The target is a toxin-antitoxin system protein from the Parcubacteria group.

Target sequence: MFKDFFKWHALKSKIDQNQSVVFFRPQEIWWCSIGANVGVEENGKHALFERPVLIFRKFNKDMFWGLPLTSRVKQHKPFHFSFSLHQKSQTAILSQMRILSSKRLIRRLGKVSDAQLVALNKAIVSFITETDPLRGPRVPNGNSKDYVIKRG

Starting minibinder sequence: QPLIAYLKMLRPYKNPEEILDRLFEKLKNNPELARKFADFSSEDEGASFFKRIIREIKKEMEEQ

A model of the two together, with the target as the first chain:
């Protein structure tokens, strides 16, 4: 079906002009207006183009790192982090982490535990370093390009 | 996903988790820097900006 980019742009303009202050904290999960997006990127649903987003880290009252959630995953991938929310499985899509304005926050849905946040942090670090703990390091044949790491 | 691509630039470093934490704290304590970090106009500008901040973090870590 056709994505309604025109309705999203109209809503996005109203969101940007909103001067309301929303109080939020790391670990919280909020419905967020994330809009209509491109390709396989997660879209918001309903009139507000909304999707649950996990607040991974808060920069300030205006900005945070958010992870979109999905409730269905056919095959777990290295960029997935799954957890229980209100006794239902949710999956954070680590590869779609975004810096988001707090103006997008609609309503609070819940939060993850401190232990889940620690596990999430480890999962994010593992994903960005391409570490696969089940495979172990490859033993390079002296010239393997896959494991050459240069310092910047 | 530009943000993830920039974070993957941490791969060459020995302590990427610590660098990620320090990056976050630097942005949390500097609203002007955080706005610049979020507002990249091109891939090249974003990559150059990110590299500069990481160099600053590494220098700060070496001074401790």
């Amino acid at each position: 079906m056709f994505k309604d980019f025109f309705k999203w742009h109209a809503l996005k303009s109203k969101i940007d002009q909103n001067q309301s202050v929303v109080f939020f904290r790391p670990q919280e999960i909020w419905w967020c207006s994330i809009g209509a997006n491109v390709g396989v990127e997660e879209n918001g649903k309903h009139a507000l183009f909304e999707r649950p987003v996990l607040i991974f880290r808060k920069f300030n009252k205006d900005m945070f790192w958010g992870l979109p959630l999905t409730s269905r995953v056919k095959q777990h991938k290295p960029f997935h982090f799954s957890f229980s929310l209100h006794q239902k499985s949710q999956t954070a899509i680590l590869s779609q982490m975004r810096i988001l304005s707090s103006k997008r926050l609609i309503r609070r849905l819940g939060k993850v535990s401190d232990a889940q946040l620690v596990a999430l942090n480890k999962a994010i670090v593992s994903f960005i370093t391409e570490t696969d703990p089940l495979r172990g390091p490859r033993v390079p044949n002296g010239n393997s390009k896959d494991y050459v790491i240069k310092r910047g | 996903q530009p943000l993830i691509a920039y974070l993957k630039m941490l791969r060459p470093y020995k302590n990427p988790e610590e660098i990620l934490d320090r990056l976050f704290e630097k942005l949390k304590n500097n609203p002007e820097l955080a706005r610049k970090f979020a507002d990249f106009s091109s891939e090249d500008e974003g990559a150059s900006f990110f590299k500069r901040i990481i160099r600053e973090i590494k220098k700060e870590m070496e001074e401790q």

All structures and outcomes described here are model predictions, and none comes from an experiment.

The first variant, K8N/K14Q, replaces two binder lysines. K8, in helix 1, lies against target F127 and I128, while the loop residue K14 has no stable contact. The variant shows greatly reduced predicted binding. The model cannot place it on the target with confidence, so its contacts are unknown. Asparagine may be too short to cover the hydrophobic residues that the lysine chain reaches, but the two mutations cannot be separated. The starting design remains the parent sequence.

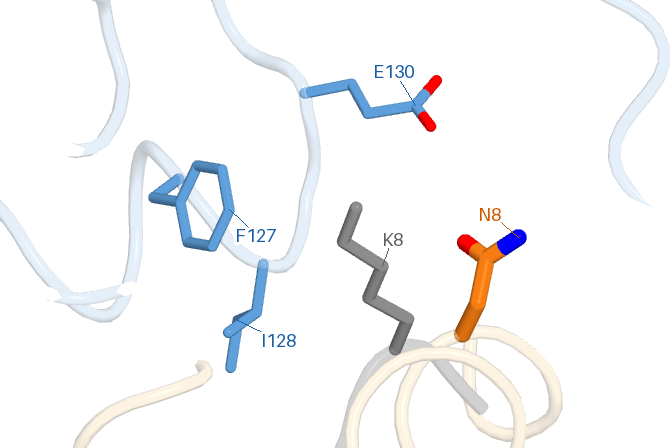
K8N, overlaid on the parent pose near target F127, I128 and E130, with the old side chain gray, the new one orange and target residues blue. Throughout, dashed lines are the polar contacts of just the one model drawn; some don't hold up in repeat predictions, and the text doesn't count them.

In D21E/A34L, the original D21 in helix 2 forms a salt bridge with target R57, and A34 in helix 3 touches target M63. Our calculations indicate that the pair favors complex formation. E21 keeps the salt bridge, and L34 reaches target F59 and I99 as well as M63. Leucine plausibly fills hydrophobic space that alanine leaves open, although the longer acidic side chain may also contribute. Both mutations are carried into the parent sequence.

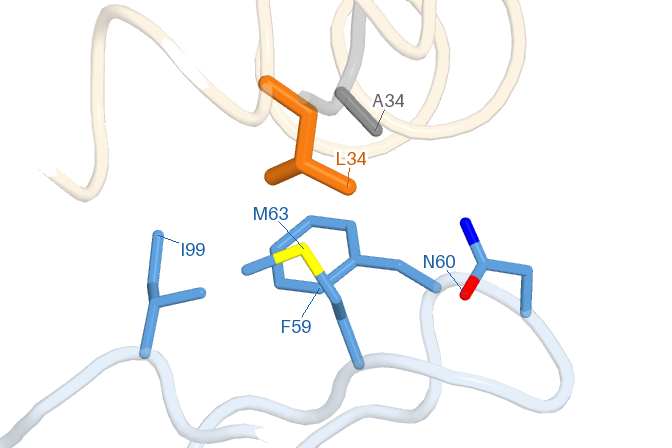
A34L beside target F59, N60, M63 and I99.

L3G/F24Y alters binder L3, which contacts target W65, M97, R98 and I99 from helix 1, and binder F24, which rests on target R57, K58 and F59 from helix 2. Introduced into this binder, the pair is a predicted setback for binding. G3 only grazes M97, whereas Y24 keeps the phenylalanine contacts and adds a hydrogen bond to the K58 backbone. Lost leucine packing is the likelier cause, and the effect of tyrosine alone is unresolved.

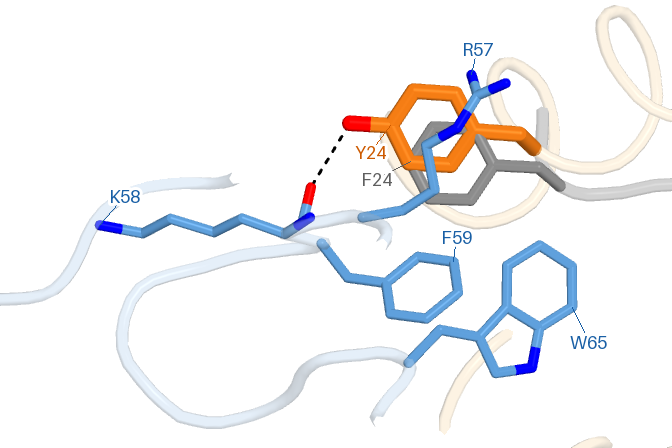
F24Y beside target R57, K58, F59 and W65.

L3Y places an aromatic ring where the same leucine meets target W65, M97, R98 and I99. This variant shows reduced binding in the model. Y3 retains only I99, while binder I4 loses target M97 and binder L7 loses target W65. The bulky ring appears to fit poorly enough to disturb its neighbors in helix 1.

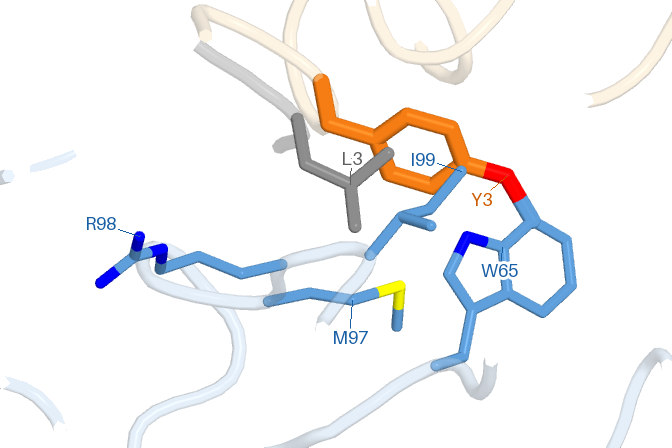
L3Y among target W65, M97, R98 and I99.

K28E reverses the charge of a helix 2 residue that leans on target F59. Our calculations indicate that it strongly disfavors complex formation. E28 still touches F59, so the contacts do not explain the loss. Lysine may suit the edge of an aromatic ring better than a carboxylate does, but this is conjecture.

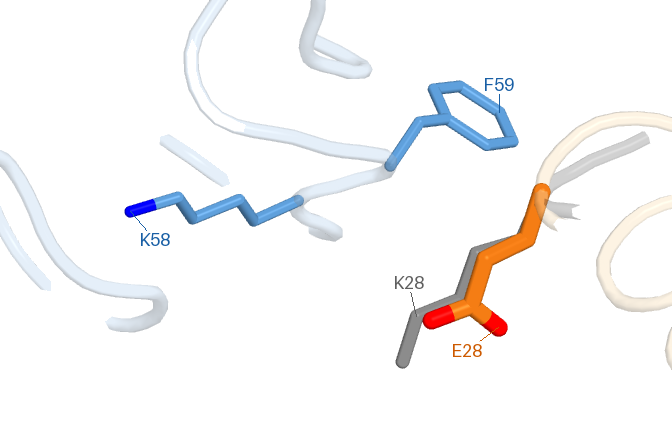
K28E near target K58 and F59.

L34V shortens the binder leucine that contacts target F59, M63 and I99. The mutation is a setback for predicted binding. V34 keeps the same partners, but binder I4 and L7 both lose target M97. Valine has less reach and is less favorable in a helix, so it may seat the binder less well. The result is consistent with a role for L34 in the earlier gain.

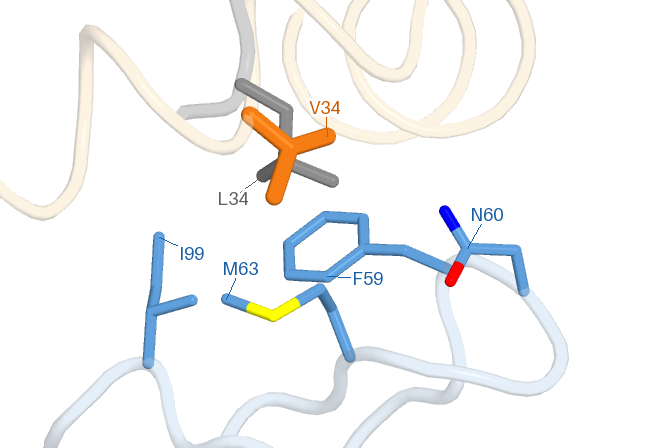
L34V beside target F59, N60, M63 and I99.

Q1F/L7F introduces two phenylalanines into the binder. The terminal Q1 has no lasting contact, and L7 in helix 1 sits against target W65, M97 and I128. The variant shows sharply reduced predicted binding. F1 merely brushes target E41, F7 keeps the leucine's partners, and binder R11 exchanges a backbone hydrogen bond to target E130 for a salt bridge with it. Crowding at position 7 is possible, but the contacts identify no clear cause and neither mutation is isolated.

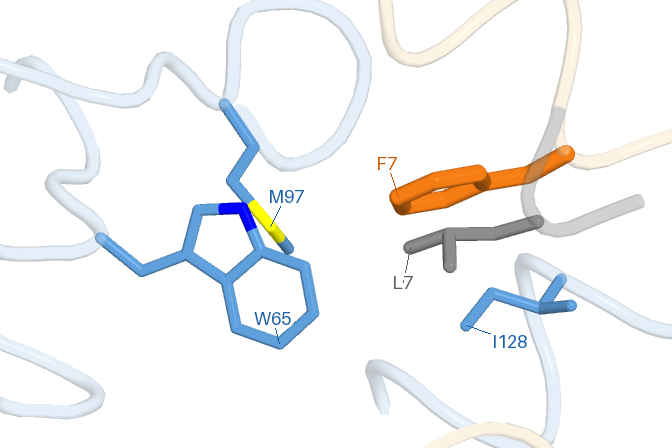
L7F among target W65, M97 and I128.

L3E puts an acidic side chain in place of the binder leucine that covers target W65, M97, R98 and I99. Our calculations indicate that it heavily disfavors complex formation. The binder shifts, E3 contacts only I99 and hydrogen-bonds to its backbone, and binder L7 loses target M97. The new bond probably cannot compensate for placing a charge on a largely hydrophobic surface.

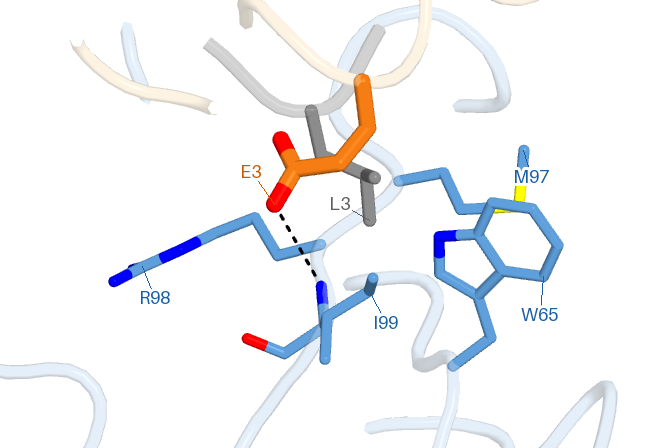
L3E among target W65, M97, R98 and I99.

R11K changes a helix 1 arginine that touches target I128 and T129 and hydrogen-bonds to the backbone of target E130. In this binder, it is predicted to be a roughly neutral change for binding. K11 keeps T129 and forms a salt bridge with E130, suggesting that either long, basic side chain can serve here. The parent sequence keeps R11.

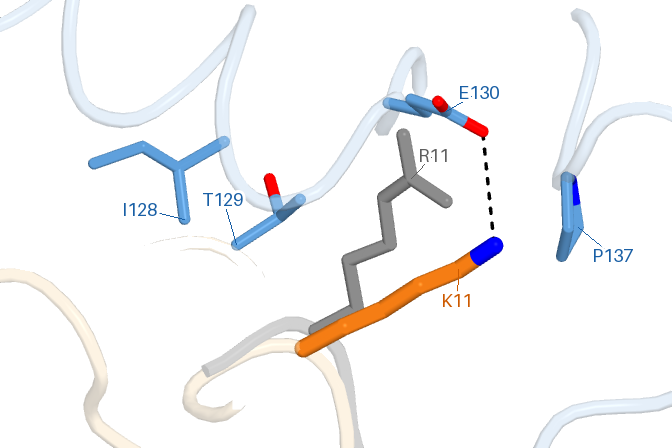
R11K near target I128, T129, E130 and P137.

R11N replaces the same arginine, again in contact with target I128, T129 and E130, with a short, uncharged amide. The variant shows much weaker computed binding. N11 touches T129 and hydrogen-bonds to its backbone and to target T131, but no longer engages E130. Taken with R11K, this suggests that length, positive charge or both matter more than additional hydrogen bonds.

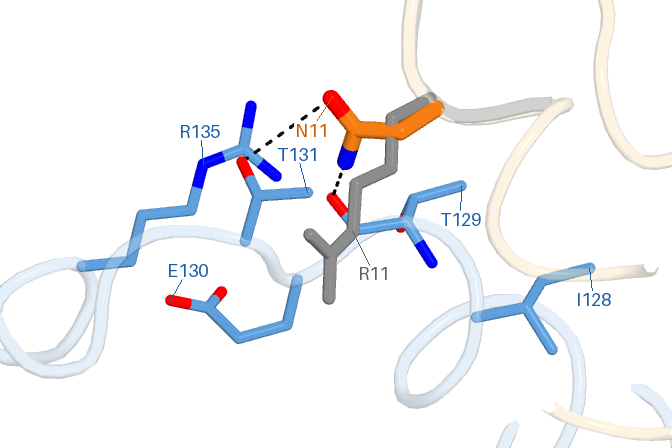
R11N near target I128, T129, E130, T131 and R135.

E17L/F37M spans two binder helices. E17 in helix 2 hydrogen-bonds to target N121 and touches target V125, while F37 in helix 3 rests on target I99. Our calculations indicate that the pair strongly disfavors complex formation. L17 keeps V125 but cannot form the hydrogen bond, and M37 hardly reaches I99. Binder I4 also loses target M97, and binder R11 its bond to the target E130 backbone. Removing either the polar anchor or the aromatic ring could account for the result.

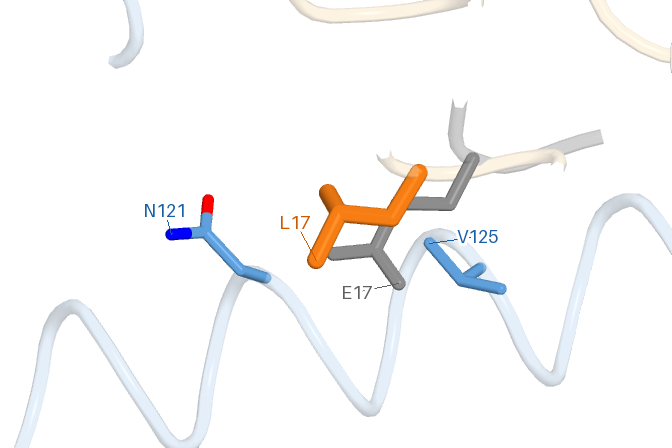
E17L beside target N121 and V125.

K8L/K28E replaces the binder lysines that contact target F127 and I128 (K8) and target F59 (K28). Together, the mutations are a predicted setback for binding. The binder moves, bringing L8 against target F79 while E28 stays on F59. Binder R11 leaves target T129 and hydrogen-bonds to the F127 backbone, and binder F24 trades target K58 for F56 and W65. The loss is smaller than with K28E alone, so K8L may partly compensate through the altered pose, although it is not tested by itself.

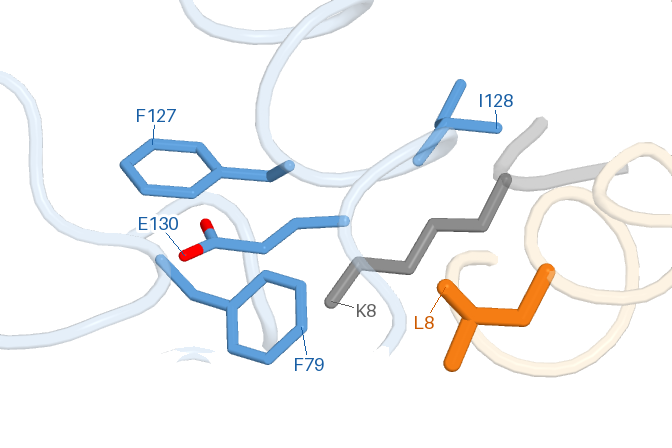
K8L near target F79, F127, I128 and E130.

F37Y adds a hydroxyl group to the helix 3 ring that contacts target I99. This variant shows improved predicted binding. Y37 keeps I99 and both touches and hydrogen-bonds to target W65. The surrounding interface adjusts, with binder I4 gaining target L94 and I128 and binder F24 gaining W65, while binder L3 loses I99 and binder L7 loses W65 and target M97. Tyrosine likely succeeds by supplying a polar partner for the tryptophan while preserving the ring. F37Y joins D21E/A34L in the parent sequence.

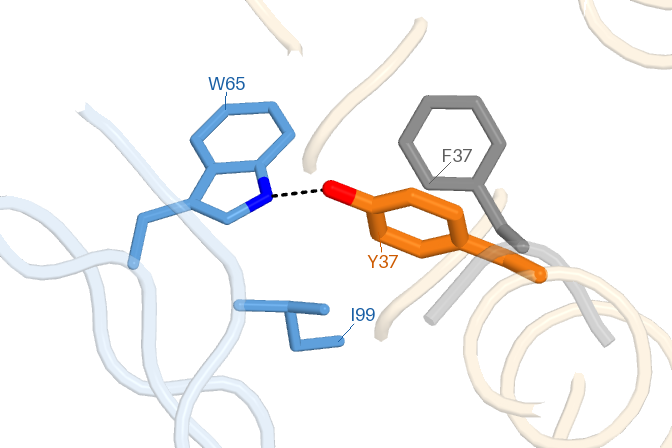
F37Y beside target W65 and I99, with the previous binder overlaid on the new pose.

L3G, applied alone to this parent sequence, removes the side chain that now contacts target W65 and M97. Our calculations indicate that it greatly disfavors complex formation. G3 has only marginal contact with M97, and binder R11 loses target T129 and its hydrogen bond to the E130 backbone. Glycine offers no side chain for packing and tends to destabilize helices, which may loosen helix 1 well beyond position 3.

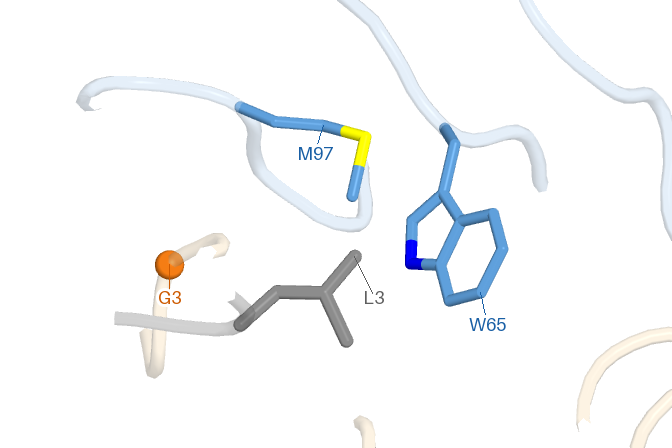
L3G beside target W65 and M97.

L3Y is next examined in the presence of Y37, again replacing the leucine on target W65 and M97. Here it is a major setback for modelled binding. Y3 lies against target M97 and R98, and binder L34 gains target I99, but Y37 loses both its packing and its hydrogen bond with W65. The added ring seems to disrupt the arrangement around the tryptophan, which may explain why it costs more than before.

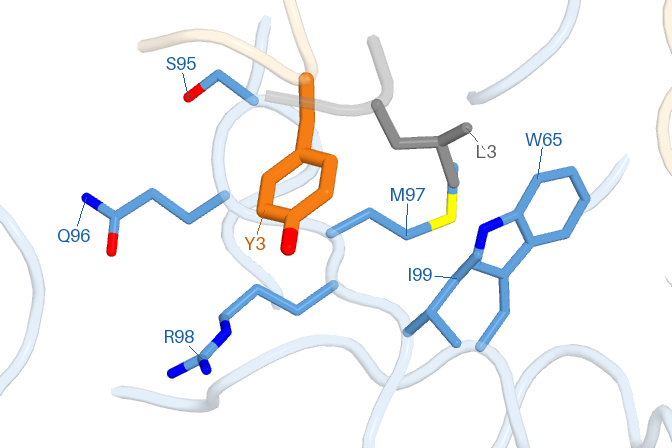
L3Y near target W65, S95, Q96, M97, R98 and I99.

E43N removes a negative charge from binder helix 4, at a position with no persistent target contact. The variant shows essentially unchanged predicted binding. N43 likewise finds no stable partner, as expected for a residue outside the interface, and the mutation is not retained.

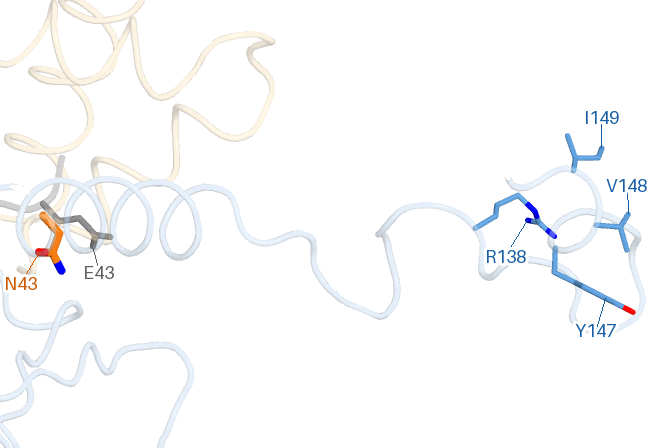
E43N with target R138, Y147, V148 and I149.

A5D adds a negative charge to binder helix 1, where A5 makes no consistent contact with the target. Our calculations indicate that it is approximately neutral toward complex formation. D5 also stays clear of the target. Binder K8 loses target I128 and binder R11 loses its bond to the target E130 backbone, suggesting that these individual contacts are not decisive. The parent sequence keeps A5.

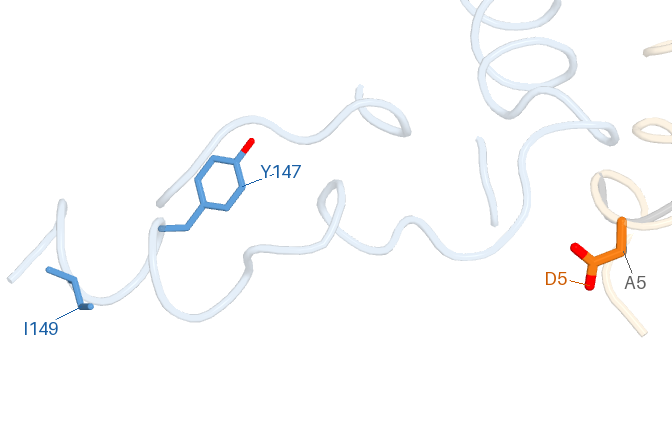
A5D with target Y147 and I149.

Q1D/L3Y changes binder Q1, which lacks a stable contact, together with binder L3, which touches target W65 and M97. The pair is a severe setback for predicted binding. No reliable pose emerges, so new contacts cannot be assigned. L3Y alone already causes a large loss in this parent sequence and is probably sufficient, leaving the contribution of Q1D unknown.

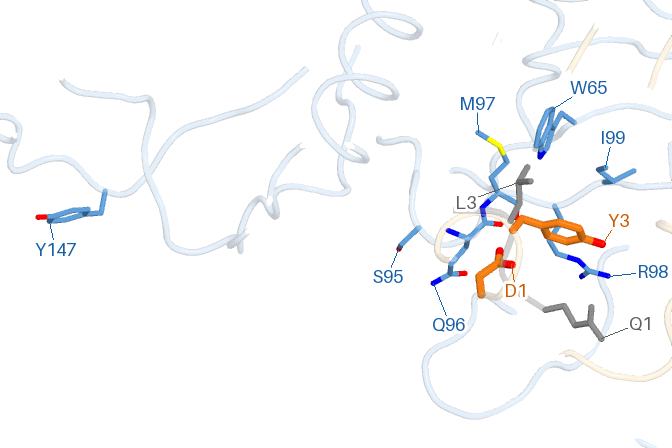
Q1D/L3Y near target W65, S95, Q96, M97, R98, I99 and Y147.

The best design overall is D21E/A34L/F37Y. Its predicted binding is far better than that of the starting design, and its interface is modelled with confidence.

Final sequence: QPLIAYLKMLRPYKNPEEILERLFEKLKNNPELLRKYADFSSEDEGASFFKRIIREIKKEMEEQ

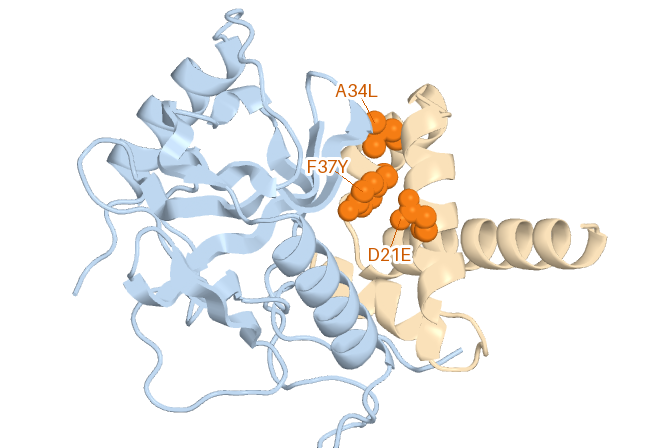
The final complex, with the target pale blue, the binder pale orange and the side chains that differ from the start shown as orange spheres.

The predictions favor a binder that covers the hydrophobic target surface around F59, W65, M97, I99 and I128 with closely fitted side chains. Leucine is preferred at binder position 3, against target W65 and M97, over glycine, glutamate or tyrosine. Binder I4 and L7 extend this nonpolar face to target I128. Leucine is also favored over valine at binder position 34, beside target F59, and tyrosine over phenylalanine at position 37, where it rests on target I99 and hydrogen-bonds to W65. Binder L20, F24 and L27 complete the coverage of target W65 and F59, although none is tested alone.

Around this core, the predictions favor a long, basic residue at binder position 11, near target T129 and E130, and lysine over glutamate at position 28, against target F59. The best design also keeps an acidic residue at position 21 for target R57, E17 for target N121, and K8 against target I128, though the evidence for these comes from paired mutations. Binder positions 5 and 43 tolerate the substitutions tried. The changes to avoid are those that empty, enlarge or charge position 3, shorten position 34, place a short neutral residue at 11 or an acid at 28. A new hydrogen bond appears most useful when, as with Y37, the side chain keeps its existing packing.